# Nanobody edits against a Thermococcaceae nucleotidyltransferase domain protein

The target was a polymerase beta nucleotidyltransferase domain-containing protein from Thermococcaceae.

Target sequence: MEIEEKIRKALEGHHEIIFAYLHGSFLVTEGFMDIDIAVYVDDSVRDYLEYELSLAVELERMIGKDVDVRVLNDAPPAFRYRAIKGKVILDRDPEVRLNFIERTVWEYLDYEPLERRMREEFLSSIKRV

Starting nanobody (VHH), numbered sequentially along the chain: QVQLVESGGGLVQPGGSLRLSCAASGFSFSSLSVAWFRQAPGKEREGVSWLRRKGGKQTYVDSVKDRFTISRHNANNTVYLQMNMLKPEDTAIYYCAATSSSASYLPEDDFSYWGQGTQVTVSS

All structures and changes in binding described here were computed predictions, and none was confirmed by measurement.

## Design 1: R52G and R53Y

The starting nanobody served as the first template, the design on which edits were made. In its CDR2, R52 formed a salt bridge with target D66, while R53 paired with target E60 and D68, lay against L53 and hydrogen-bonded to the V67 backbone. With R52G and R53Y, predicted binding suffered. The variant could not be placed on the target with confidence. Removing two positive charges from an acidic patch was a plausible cause, and the template stayed as it was.

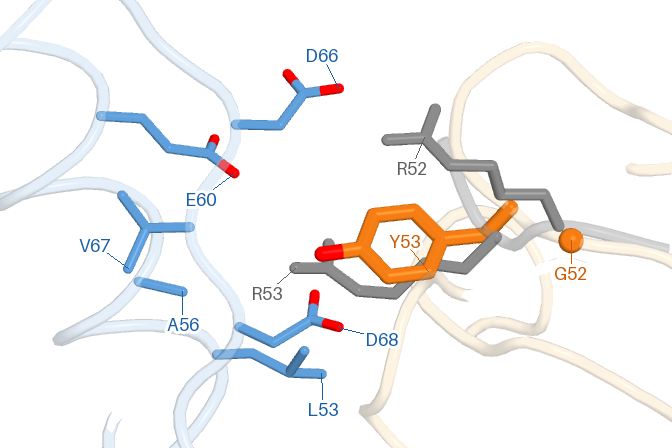
R52G and R53Y near target L53, E60, D66 and D68, with old side chains in gray, new ones in orange and target residues in blue. These views use one predicted model apiece and draw its polar contacts as dashes; some don't hold up in repeat predictions, and the text doesn't count them.

## Design 2: S31R

S31, in CDR1, only grazed target L53. Introducing S31R greatly increased predicted affinity, and this design became the template. The arginine formed a salt bridge with target E50 and rested against L53, although binder R53 lost its bridge to target E60. Arginine probably suited this helix because its long stem could cover the leucine while its charged tip reached the glutamate.

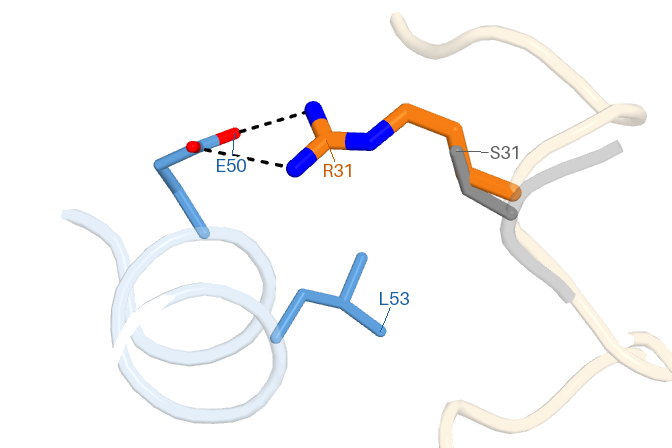
S31R beside target E50 and L53.

## Design 3: S102Y and D109W

In CDR3, S102 hydrogen-bonded to target D68 through both backbone and side chain, and D109 touched target A78 and formed a salt bridge with R82. The computed consequence of S102Y and D109W was a large loss in binding, and neither was kept.

Y102 retained the backbone bond, spread over target D66, V67 and D68, and bonded to the D66 backbone. W109 lay against target A78 and R82, while binder R53 left target L53. The added aromatic surface apparently could not replace the lost hydrogen bond and salt bridge.

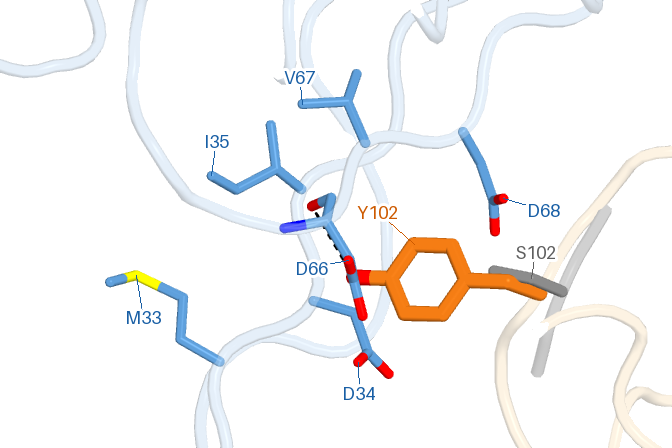
S102Y among target D34, D66, V67 and D68.

## Design 4: S28P and S101L

S28 in CDR1 had no lasting contact with the target, and S101 in CDR3 only brushed target D68 and R70. Together, S28P and S101L were predicted to make the nanobody bind better, and both entered the template.

L101 settled against target D68 and R70, while P28 stayed out of contact. Binder A103 regained a backbone hydrogen bond to target D68, and binder R52 lost its bridge to target D66. Fuller packing by leucine was a plausible reason, but proline could also have helped by stiffening CDR1.

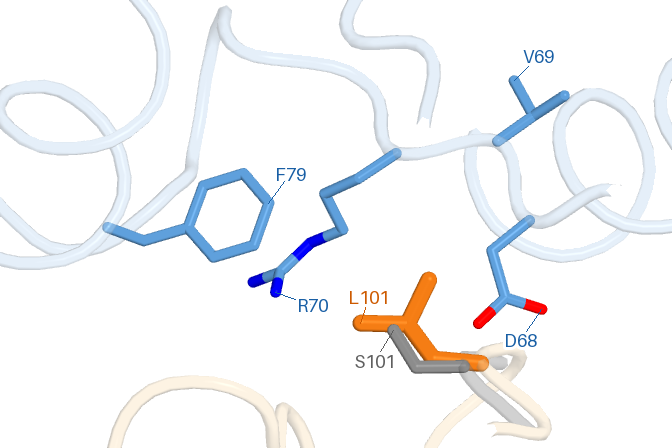
S101L beside target D68, V69, R70 and F79.

## Design 5: L101R

The template's L101 sat against target D68 and R70. When it became arginine, modelled binding suffered, so leucine stayed. R101 gained a salt bridge with target D36 and touched D68 and F79, but no longer R70. The new bridge may not have repaid the cost of bringing a positive charge near target R70 and giving up the packing there.

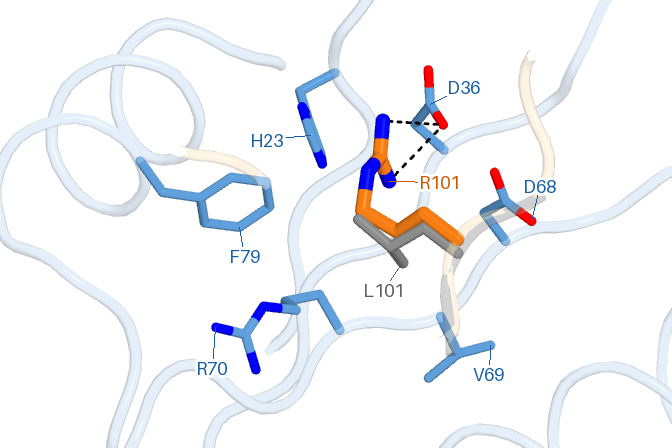
L101R among target D36, D68, R70 and F79.

## Design 6: K54F

K54, in CDR2, lay against target E60 and D66 and formed salt bridges with both. Introducing K54F sharply decreased predicted affinity, and the edit was dropped. The phenylalanine touched target L53 instead, a contact that binder R53 lost. Binder R52 recovered its bridge to target D66, and binder R53 its bonds to target E60 and the V67 backbone. These gains did not compensate, which suggested that the acidic pair was better served by a positive charge at position 54.

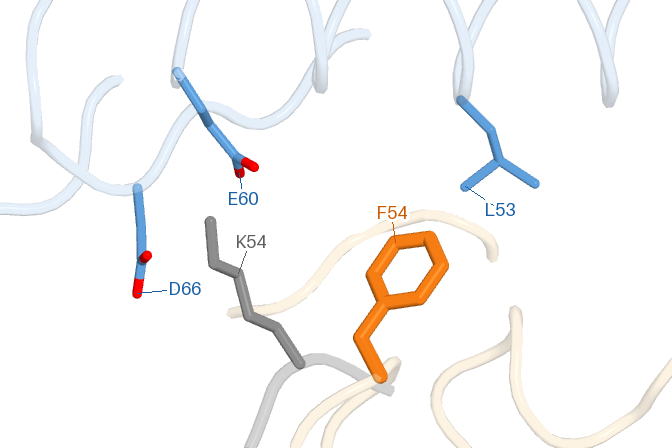
K54F near target L53, E60 and D66.

## Design 7: L101V and A103V

In CDR3, L101 contacted target D68 and R70, and the A103 backbone hydrogen-bonded to D68. L101V and A103V brought a large predicted loss in complex formation and were discarded. V101 reached only target D68, while V103 touched target D34 and lost the backbone bond. Binder R52 regained its bridge to target D66. Valine may have been too short at 101, too bulky near the backbone at 103, or both.

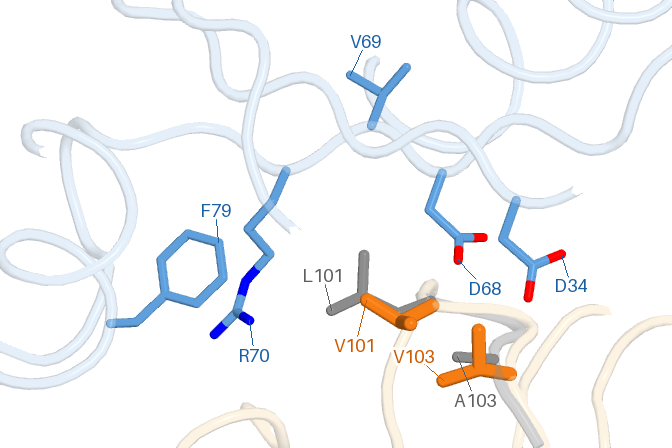
L101V and A103V near target D34, D68 and R70.

## Design 8: R31W and L32Y

In CDR1, R31 paired with target E50 and covered L53, and binder L32 touched target L49. R31W and L32Y were predicted to make the nanobody bind much worse, leaving the template unchanged. No reliable bound arrangement emerged, so the new contacts were unknown. Tryptophan could not have kept the salt bridge, and two large rings may have crowded the target helix.

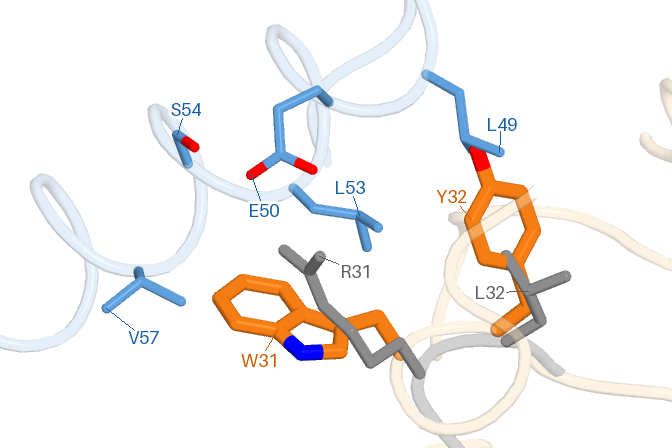
R31W and L32Y, laid onto the earlier design's pose, beside target L49, E50 and L53.

## Design 9: A103G and P107R

In CDR3, A103 made a backbone hydrogen bond to target D68, and P107 scarcely reached target R82. With A103G and P107R, predicted binding improved, and both were carried forward.

G103 kept the backbone bond. R107 lay against target R82, bringing like charges together, and binder D110 lost contact with target F79. These contacts did not explain the gain. Either edit might have let the loop settle more comfortably, since adding glycine and removing proline both free the backbone.

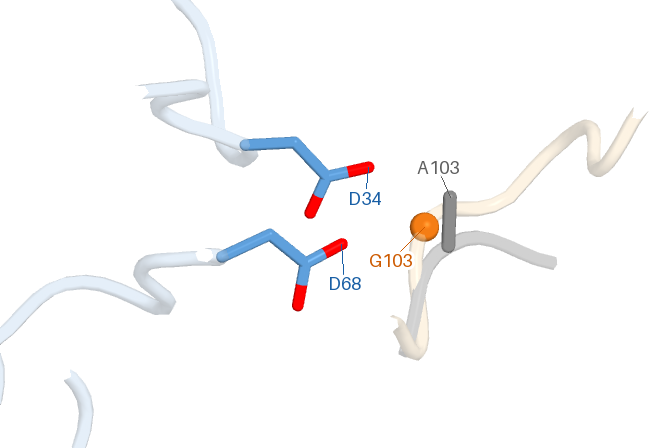
A103G beside target D34 and D68.

## Design 10: S112Y

S112, late in CDR3, hydrogen-bonded to target R70. Introducing S112Y greatly decreased computed affinity, and serine was retained. The tyrosine still bonded to target R70 and also pressed against it and E52. The contacts alone did not account for the loss, but the site may have had too little room for a ring.

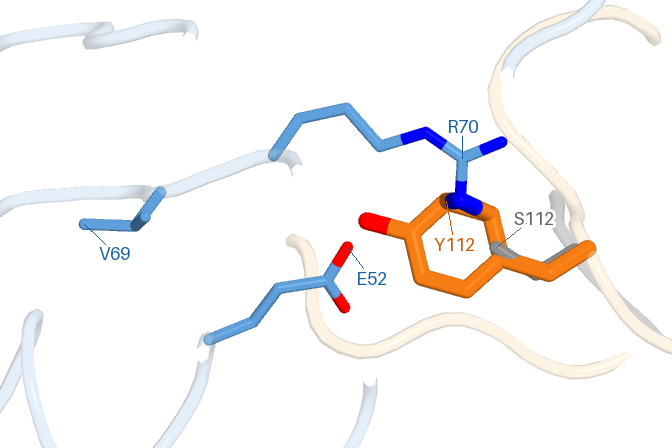
S112Y beside target E52, V69 and R70.

## Design 11: F27L and S112E

F27 in CDR1 covered target L49 and L53, and binder S112 bonded to target R70. The predicted result of F27L and S112E was a large loss in binding, and neither was adopted. L27 touched only target L49. E112 formed a salt bridge with target R70 but also came close to E52. Reduced hydrophobic cover and repulsion between the glutamates could each have contributed.

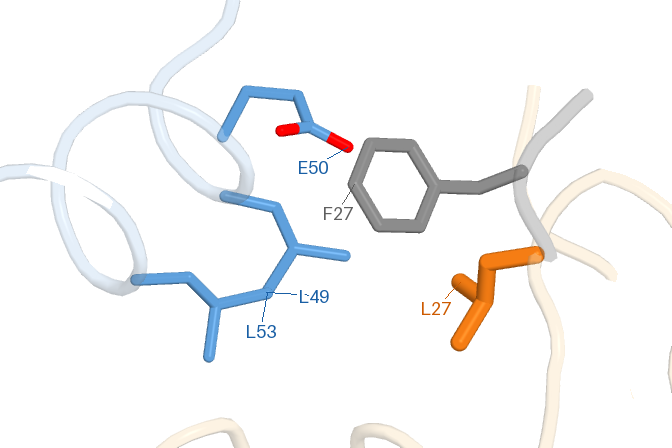
F27L beside target L49, E50 and L53.

## Design 12: Y105I

Y105, in CDR3, made no persistent contact with the target. With Y105I, the nanobody was expected to bind about as well as before, and the template kept its tyrosine. Isoleucine did not engage the target either, which probably explained why the exchange mattered so little.

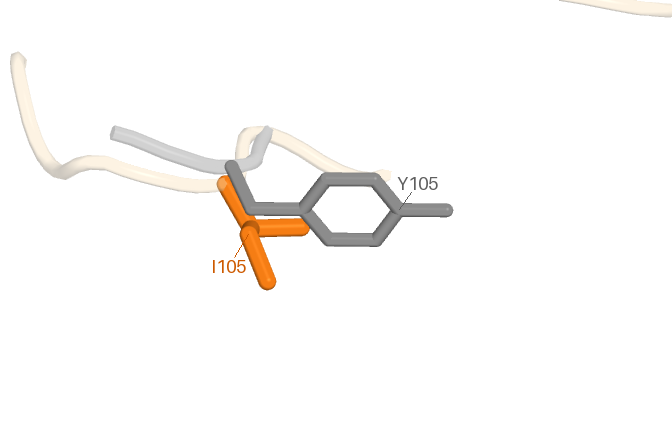
Y105I, with no target residue near enough to be drawn.

## Design 13: R53I and L101F

R53 in CDR2 touched target L53 and paired with D68, while L101 in CDR3 rested on target D68 and R70. Under R53I and L101F, modelled binding suffered badly, and the template stood. I53 had no stable contact with the target. F101 kept leucine's contacts and added target F79, and binder T99 gained a hydrogen bond to target R70. The lost salt bridge was a likely cost, though the ring's own effect could not be separated from it.

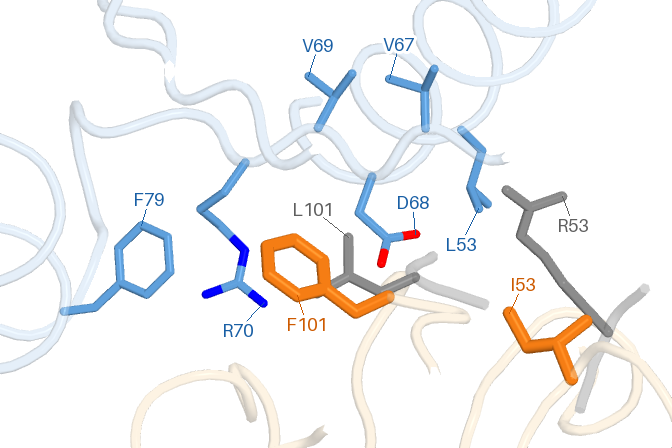
R53I and L101F near target L53, D68, R70 and F79.

## Design 14: L32G and L101P

L32 in CDR1 lay against target L49, and L101 in CDR3 against target D68 and R70. Introducing L32G and L101P strongly decreased predicted affinity, so both leucines stayed. The variant's position on the target was too uncertain to assign contacts. Both edits removed hydrophobic bulk, and either could have altered the shape of its loop.

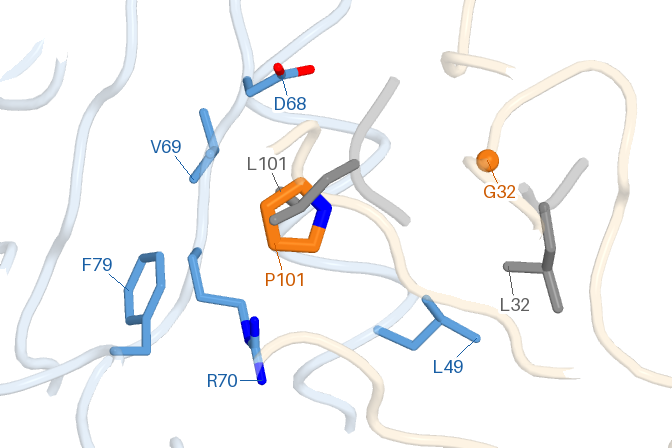
L32G and L101P with target L49, D68, R70 and F79.

## Design 15: F27N and S100P

F27 in CDR1 contacted target L49 and L53, and S100 in CDR3 hydrogen-bonded to target E52 and touched L53. F27N and S100P led to a computed loss in binding and were set aside. N27 reached only target L49. P100 nestled against target L49, E52 and L53 but made no hydrogen bond. Its extra packing seemed insufficient to offset losing the ring, the hydroxyl or both.

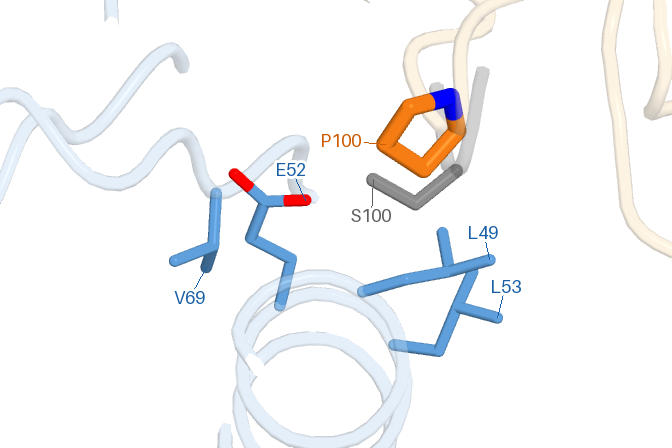
S100P among target L49, E52, L53 and V69.

## Design 16: R107F and D110L

In CDR3, R107 lay against the like-charged target R82, while D110 formed a salt bridge with R82 and a backbone hydrogen bond to target R70. R107F and D110L were predicted to make the nanobody bind worse, and were not kept.

F107 found no steady partner, and L110 traded both polar bonds for contact with target F79. Binder D109 lost its packing and hydrogen bond to F79. In CDR2, R53 regained bonds to target E60 and the V67 backbone, and K54 added packing against E60. Weakening the polar network around target R82 probably outweighed these gains and any relief from charge repulsion.

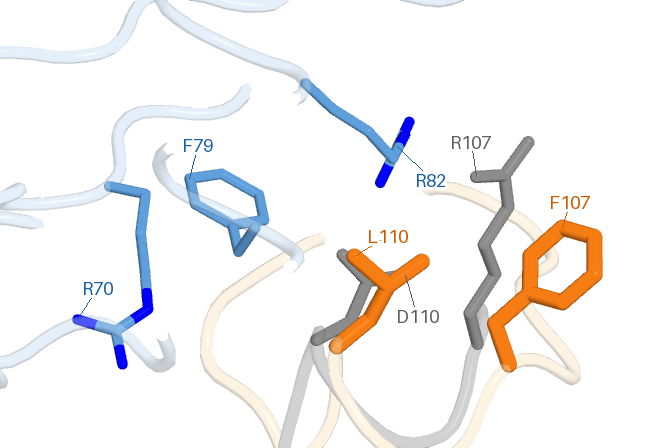
R107F and D110L near target R70, F79 and R82.

## Design 17: L101P and S112D

In CDR3, L101 touched target D68 and R70, and S112 hydrogen-bonded to R70. With L101P and S112D, predicted binding suffered heavily, and the template was retained. P101 still touched both target residues. D112 formed a salt bridge with target R70 but sat near E52, as glutamate had in design 11. Repulsion there, or backbone strain from proline, could have caused the loss.

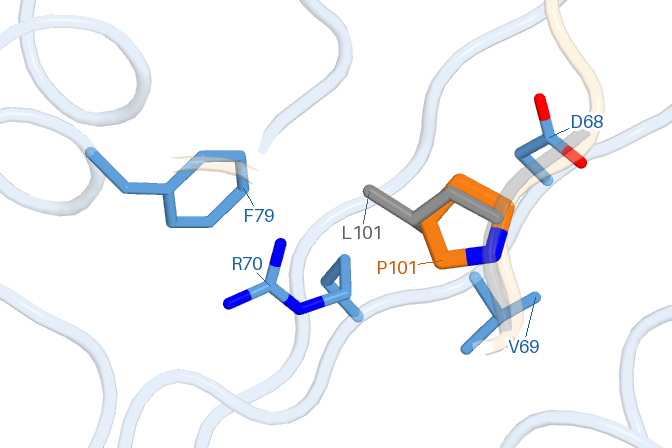
L101P beside target D68, V69, R70 and F79.

## Design 18: L101I and G103Q

In CDR3, L101 rested against target D68 and R70, and the G103 backbone bonded to D68. Introducing L101I and G103Q decreased predicted affinity, and neither entered the template. I101 lost contact with target R70, as valine had. Q103 kept the backbone bond and added contact with target D34. Branching near the backbone may have fitted position 101 poorly, or the loop may have missed glycine's flexibility.

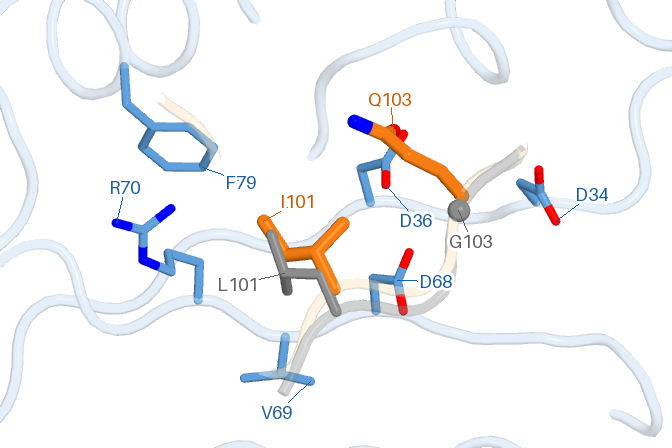
L101I and G103Q near target D34, D68 and R70.

## The best design

Design 9 was the best overall, and was predicted to bind far better than the starting nanobody. It carried S28P, S31R, S101L, A103G and P107R, and its interface was modelled with confidence.

Final sequence: QVQLVESGGGLVQPGGSLRLSCAASGFPFSRLSVAWFRQAPGKEREGVSWLRRKGGKQTYVDSVKDRFTISRHNANNTVYLQMNMLKPEDTAIYYCAATSLSGSYLREDDFSYWGQGTQVTVSS

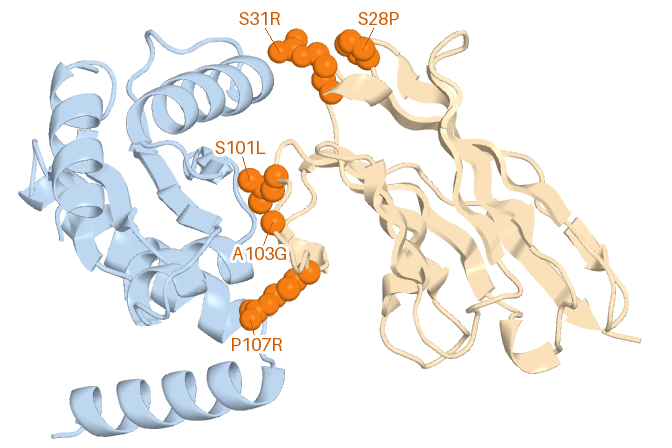
The whole final complex, with the target in pale blue, the binder in pale orange and side chains that differ from the start as orange spheres.

## What the predictions favored

Along the target helix bearing L49, E50 and L53, the predictions favored hydrophobic cover beside a positive charge. Binder F27, L32 and Y113 supplied the cover, and R31, the only edit to bring a gain when made alone, paired with target E50. Nearby, the hydroxyl of binder S100 suited target E52.

The acidic patch of target E60, D66 and D68 favored long, basic side chains at binder positions 53 and 54. In CDR3, the preferred arrangement was leucine at 101 against target D68 and R70, followed by small residues: S102 and G103 bonding to target D68, and S104 to target D34. Further along, acidic side chains at 109 and 110 paired with target R82, and a small, neutral serine at 112 bonded to target R70. Position 105 tolerated isoleucine.

Single edits argued against phenylalanine at 54, arginine at 101 and tyrosine at 112. Paired edits argued, less specifically, against acids at 112, smaller residues at 27, bulky ones at 102 and 103, other replacements for L101, and trading salt bridges for hydrophobic contact. Added contacts often accompanied weaker predicted binding, so matching the charge and size of each site appeared to matter more than touching more of the target.